The starting design is an antibody Fv modelled against the putative DNA-binding transcriptional regulator AlpA from Microbacteriaceae, with its loops resting across the target's helices and neighbouring loops.

Target sequence: MAQRTTPAGGEPAPLDPTRLDLTADGAPIMWTVEETAAFLGLTRHTLDVWRSSKAGGPVYVKIAGNRVRYFPADVRDWLIAQRRGS

Starting Fv: VH: EVQLVESGGGVVQPGRSLRLSCAASGFTFSDHFMHWVRQAPGKGPEWVAVIDPRGSGTHSADSVKGRFTISRDNSFNTLYLQMNSLGPEDTAVYYCARSTGRDDDDDDDGSRWFWGQGTLVTVSS VL: QSVLTQPPSVSGAPGQRVTISCTGSSSNIGFGVVVHWYQQLPGRAPKLLIFDNNKRPSGVPDRFSGSKSGTSASLAITGLQTEDEAYYYCQSMDISLIEQVFGGGTKVTVL

This is the structural model for those sequences.
Amino acid sequence: MAQRTTPAGGEPAPLDPTRLDLTADGAPIMWTVEETAAFLGLTRHTLDVWRSSKAGGPVYVKIAGNRVRYFPADVRDWLIAQRRGS
Amino acid sequence: EVQLVESGGGVVQPGRSLRLSCAASGFTFSDHFMHWVRQAPGKGPEWVAVIDPRGSGTHSADSVKGRFTISRDNSFNTLYLQMNSLGPEDTAVYYCARSTGRDDDDDDDGSRWFWGQGTLVTVSS
Amino acid sequence: QSVLTQPPSVSGAPGQRVTISCTGSSSNIGFGVVVHWYQQLPGRAPKLLIFDNNKRPSGVPDRFSGSKSGTSASLAITGLQTEDEAYYYCQSMDISLIEQVFGGGTKVTVL
């Protein structure tokens, strides 16, 4: 599994493999930056700025070619954490 | 041309079920989050449910959770809404809606929110 | 009751400017989520008018504009025309509900 990164720093909590969404072939489903922004109601730019400035946002991974991806479970966990901080 | 065509609406008695379908064309269906949104007569829209591009992740409004199930078949470019235990409060026009796709930098509007024309569901005793 | 609050109606004469407010909270517009606006003609589906706060889709005249500040958004129509008579709705994500939320709608009447 690709290395998961917390944008604000620190080690991300382990992701339970049973919470992964899977393709028909059993590979983990990951969202692009655009898909993640769409789900959250944000823009790609906002997520890009948060990652580069280490200011927040969901746990992400980098895959081949330095492309950024998100596990849906990590995005949902991050969103739930934002509700607690409201 | 982007098209979303809903079907399966009609008049049903309380407690019954209906299944809505939405046929998509003119865009890459499997690249988009898809939604159901409903609008009761004389009211604003109410979001119902979303499904991710690959069909694995779903989320529904609290008002329909446990009764309605969103699903999709990317082989046939079709979105579905299974509606169980219908009541009068579910009476509305149900719209199939597409939201953002893979690339939100595209200047053509093909990756932005788009709504079908809707199908009317009336729950009446 | 709608999560986002809009005035029920606004009116103006041809050529005038009208504005429509969309008031939310810290769990939606105030969190920083984007706001979309729709125009709905009678008997028709809502049509995207403004997306991502202030962007216009192709074919939408530049007399329509959107803005966002704090917990509120605003749609402005300048040079009001008779065909602008319609219902207008705002939309955003709400992070507390994990839902898309809409305003109750504003009827624009052209006098």

Binder residues are marked HC (heavy chain) or LC (light chain), unmarked residues are the target's, and numbering is sequential along each chain. HC F33 lies against W31, E35 and F39, and HC R54 forms a salt bridge with E35. HC D52 touches W31 near D21, and HC D104 meets E34. The light chain covers L40, G41 and the helical residues W78, L79, Q82 and R83. All structures and binding changes described here are computed, with none measured in the laboratory. Each step alters the template, meaning the best design so far.

Step 1 combines HC D103→N and LC F31→L. The aspartate grazes E34, while the phenylalanine rests on W78 and Q82. If these replacements are introduced, the prediction is a large impairment, and the starting design remains the template. The variant cannot be placed reliably on the target. Losing the aromatic ring against W78 is a plausible cause, but the two effects cannot be separated.

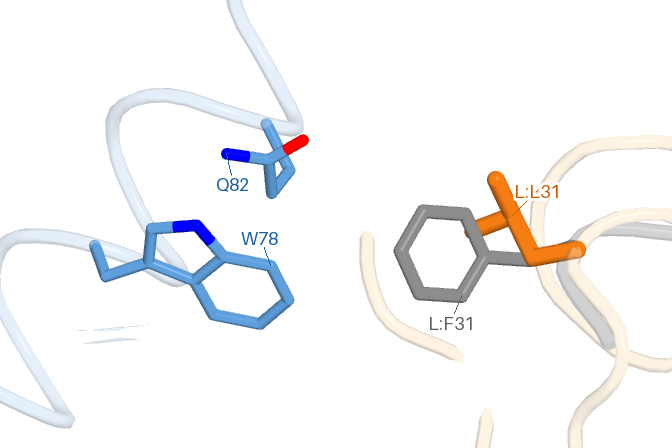
LC F31→L, overlaid on the earlier pose, with the old side chain gray, the new one orange and target W78 and Q82 blue. Here and below, any dashes link polar atoms that lie close in one sampled model; the discussion ignores those that don't recur across predictions.

Step 2 makes LC I95→F, where the isoleucine contacts L79. Next to the template, this variant is predicted to bind worse and is dropped. The ring reaches L40, W78, L79 and Q82, but HC P53 loses E35. The extra bulk may shift the Fv, so that touching more residues gives no better fit.

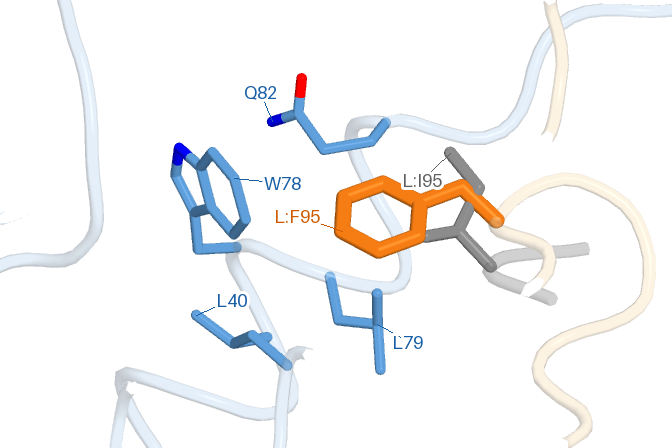
LC I95→F with target L40, W78, L79 and Q82.

Step 3, HC D104→S, replaces an aspartate lying against the similarly charged E34. Carrying serine, the binder is expected to bind about like the template, which is retained. The serine makes no persistent contact, and HC P53 loses E35. Relief of repulsion may be offset by lost packing.

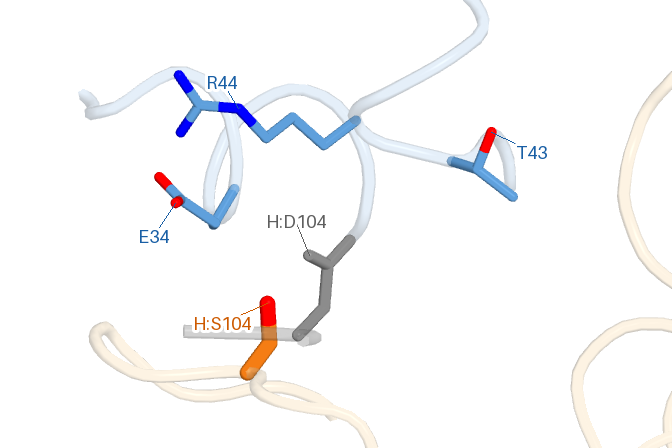
HC D104→S with target E34, T43 and R44.

Step 4 pairs HC S56→T with HC R102→A. The serine contacts D21, and the arginine brushes T32 and E34. Given this pair, predicted binding drops, and neither is kept. The threonine touches D21 and I29, the alanine meets E34, and HC P53 leaves E35. Removing a positive charge from an acidic loop near E34 could be unfavorable, although the threonine may also contribute.

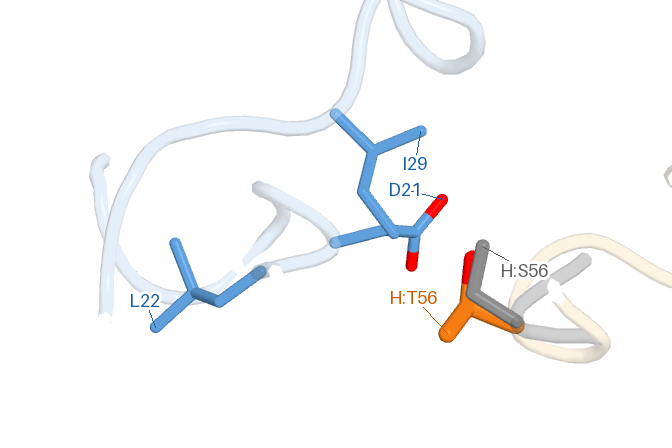
HC S56→T with target D21, L22 and I29.

Step 5 makes HC D52→F in CDR-H2, where the aspartate touches W31 close to D21. With this replacement, the computed verdict is improvement, and the variant becomes the template. The phenylalanine lies against W31 and F39, while contact with I29 passes from HC R54 to HC S56. The gain probably comes from removing repulsion with D21 and giving an aromatic patch a nonpolar partner.

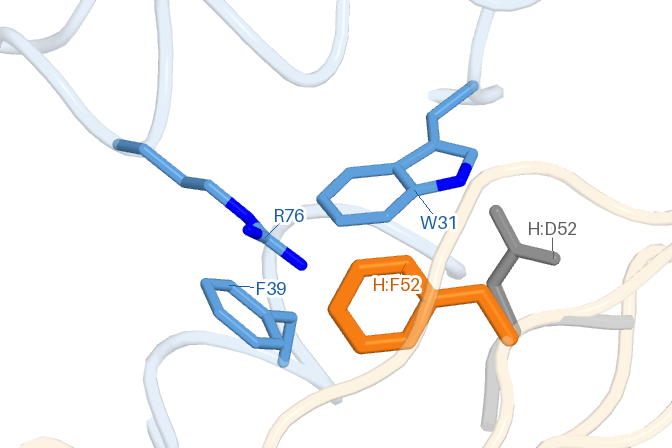
HC D52→F with target W31, F39 and R76.

Step 6 combines HC F52→E and LC V34→K. The phenylalanine covers W31 and F39, and the valine shares a backbone hydrogen bond with G41. Against the template, the variant is predicted to bind far worse and is discarded. No dependable binding geometry emerges. Glutamate would return negative charge to the aromatic patch near D21, though the long, charged lysine could also be disruptive.

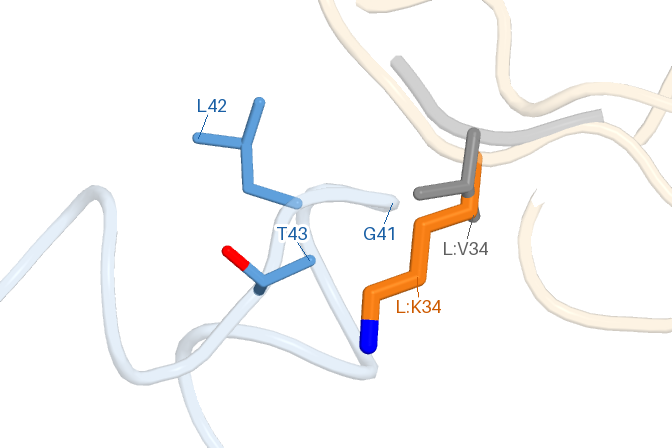
LC V34→K, overlaid on the earlier pose, with target G41, L42 and T43.

Step 7 introduces HC F33→Y in CDR-H1, where the ring now contacts W31, E35, A38 and F39. With tyrosine, the binder is modelled as binding far worse than the template, so phenylalanine stays. The variant's position on the target is uncertain. Since only a hydroxyl is added, this site probably lacks either room or a hydrogen-bond partner for it.

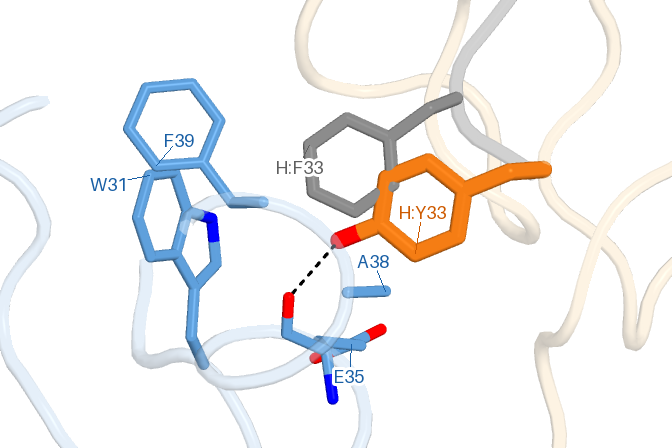
HC F33→Y with target W31, E35, A38 and F39.

Step 8 joins HC F29→V and LC S96→H. The phenylalanine has no lasting target contact, while the serine's backbone hydrogen-bonds to R83. Predicted binding rises, and both replacements enter the template. The histidine rests against R83 and hydrogen-bonds to S86, the valine stays off the target, and HC D104 is no longer close to E34. The histidine's reach offers the more direct explanation, but an indirect effect of the valine on loop shape cannot be excluded.

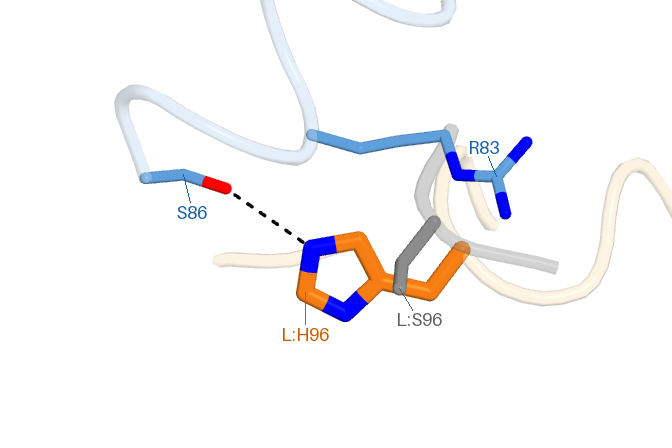
LC S96→H with target R83 and S86.

Step 9 combines HC F52→L, at the contact with W31 and F39, and LC I98→Y, at the contact with L79. If both are made, a large impairment is predicted, and the template stands. The leucine keeps the same partners, and the tyrosine meets F39, L79 and R83. The HC S56 backbone gains a hydrogen bond to R76, but HC F33 loses W31. Either replacement could be disturbing the fit around the aromatic patch.

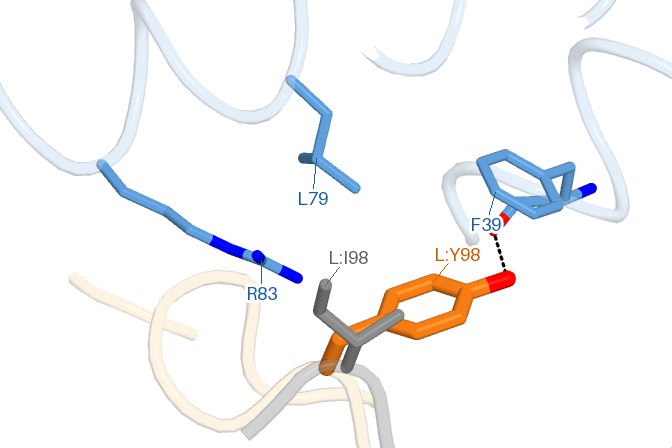
LC I98→Y with target F39, L79 and R83.

Step 10 makes HC D31→Y and HC D103→Y, whose aspartates only skim E35 and E34, respectively. Next to the template, the variant is predicted to bind about equally well and is not adopted. HC Y31 still only skims E35, and HC Y103 finds no stable partner. Both positions seem too peripheral for a ring to add useful packing.

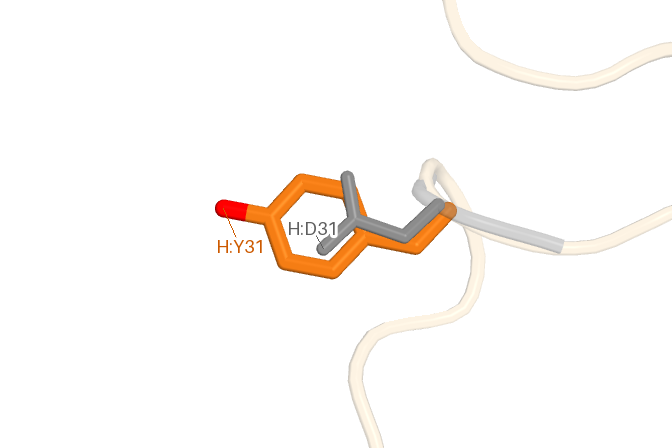
HC D31→Y, with no target residue near enough to be drawn.

Step 11 introduces HC G55→S, where the glycine lies just within reach of D21 and I29. Carrying serine, the binder is predicted to bind better and becomes the template. The serine settles against both residues and LC I98 gains contact with R83, although HC S56 loses a hydrogen bond to W31. A small polar side chain may fill a gap at this partly charged, partly nonpolar edge.

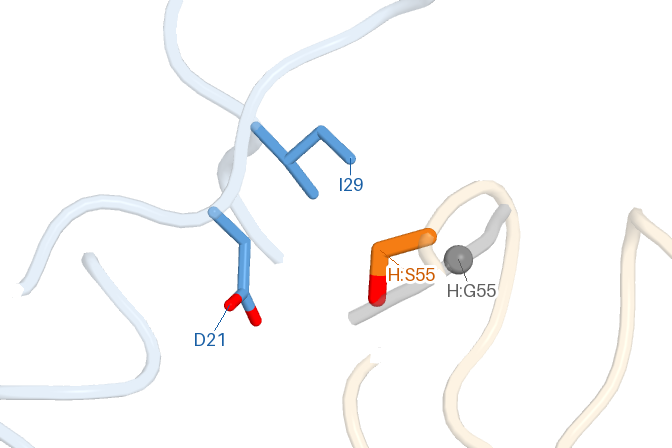
HC G55→S with target D21 and I29.

Step 12 pairs HC G57→D with LC I98→L. The glycine grazes D21, and the isoleucine contacts L79 and R83. Computed binding falls sharply, and the pair is rejected. The aspartate forms a salt bridge with R76 but sits near D21, while the leucine keeps L79 and R83. HC F33 gains A38, and HC S55 loses I29. Repulsion from D21 may outweigh the salt bridge, though leucine's different branching could matter too.

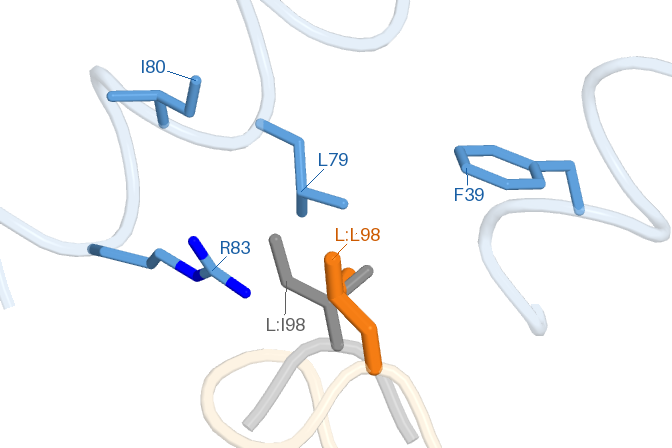
LC I98→L with target F39, L79, I80 and R83.

Step 13 combines HC F33→E and LC V33→L. The ring lies against W31, E35 and F39, and the valine against G41. With these replacements, the predicted verdict is severe impairment, leaving the template unchanged. The Fv has no well-defined placement. Glutamate would remove aromatic packing and put negative charge beside E35, which fits the sensitivity seen in step 7, but the leucine's share is unknown.

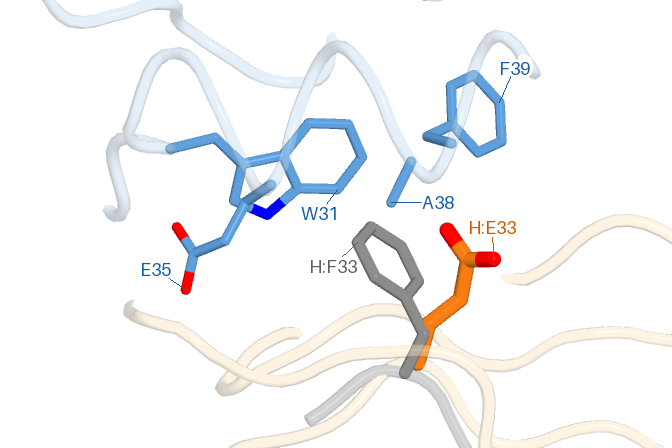
HC F33→E with target W31, E35, A38 and F39.

Step 14 makes HC R54→K and LC G32→N. The arginine pairs with E35 and hydrogen-bonds to the M30 backbone, while the glycine brushes L42. Relative to the template, the variant is expected to bind worse and is set aside. Lysine keeps the salt bridge but loses the M30 bond, and asparagine only grazes G41, L42, T46 and W50. HC F33 gains A38, and HC P53 gains E35. Arginine's branched tip may serve both partners as lysine cannot, or the light-chain loop may need glycine's flexibility.

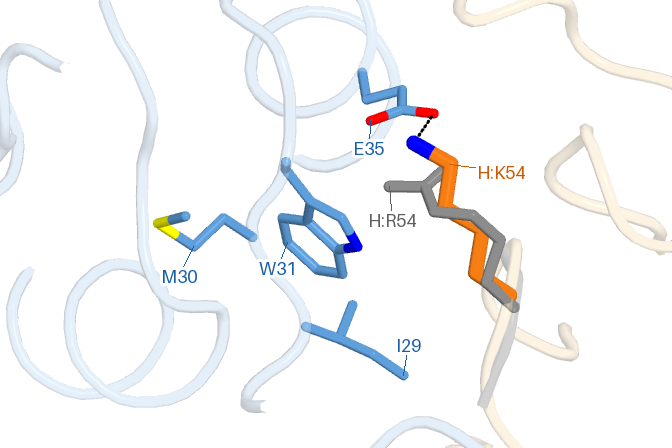
HC R54→K with target I29, M30, W31 and E35.

Step 15 joins HC H32→D and LC V34→I. The histidine makes no consistent target contact, and the valine has its backbone hydrogen bond with G41. Carrying both, the binder is predicted to bind worse than the template, and neither is retained. The isoleucine preserves that bond and adds packing against G41, L42 and T43, while the aspartate stays off the target. HC S56 regains its bond to W31, and HC S55 loses I29. These contacts do not clearly explain the decline.

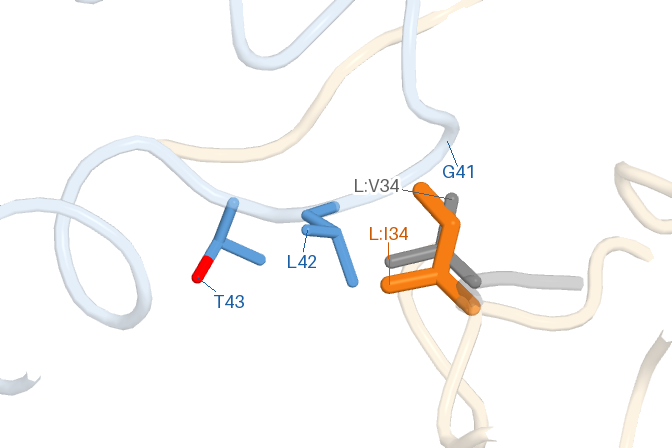
LC V34→I with target G41, L42 and T43.

The best design overall is the template from step 11, carrying HC F29→V, HC D52→F, HC G55→S and LC S96→H. It is predicted to bind far better than the starting Fv, with a confidently modelled interface.

Final Fv: VH: EVQLVESGGGVVQPGRSLRLSCAASGFTVSDHFMHWVRQAPGKGPEWVAVIFPRSSGTHSADSVKGRFTISRDNSFNTLYLQMNSLGPEDTAVYYCARSTGRDDDDDDDGSRWFWGQGTLVTVSS VL: QSVLTQPPSVSGAPGQRVTISCTGSSSNIGFGVVVHWYQQLPGRAPKLLIFDNNKRPSGVPDRFSGSKSGTSASLAITGLQTEDEAYYYCQSMDIHLIEQVFGGGTKVTVL

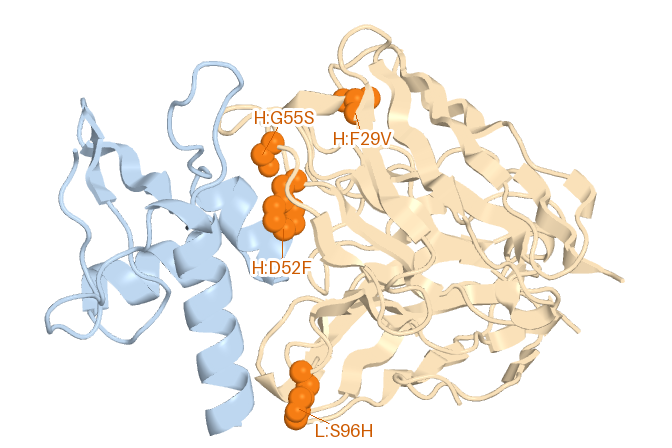
The final complex, with the target pale blue, the binder pale orange and side chains that differ from the start as orange spheres.

Against this target, the predictions favor phenylalanines at HC 33 and HC 52 to cover W31 and F39. Beside them, they favor an arginine at HC 54 that engages both E35 and the M30 backbone, and a small serine at HC 55 against D21 and I29. In the light chain, the preferred design places nonpolar side chains on the helices, with LC F31 on W78 and Q82, LC M93 on L40, LC I95 on L79, and LC I98 on L79 and R83. LC V33 and the LC V34 backbone hold G41. LC H96, favored in combination with HC V29, hydrogen-bonds to R83 through its backbone in the final model.

The predictions disfavor even an added hydroxyl at HC 33 and a phenylalanine at LC 95. They also argue against acidic residues near D21 or the aromatic patch, and against replacing LC F31, LC V34 or LC I98, although most of that evidence comes from paired replacements. Extra contacts alone do not ensure better predicted binding, which appears to depend on preserving the fit of those already made.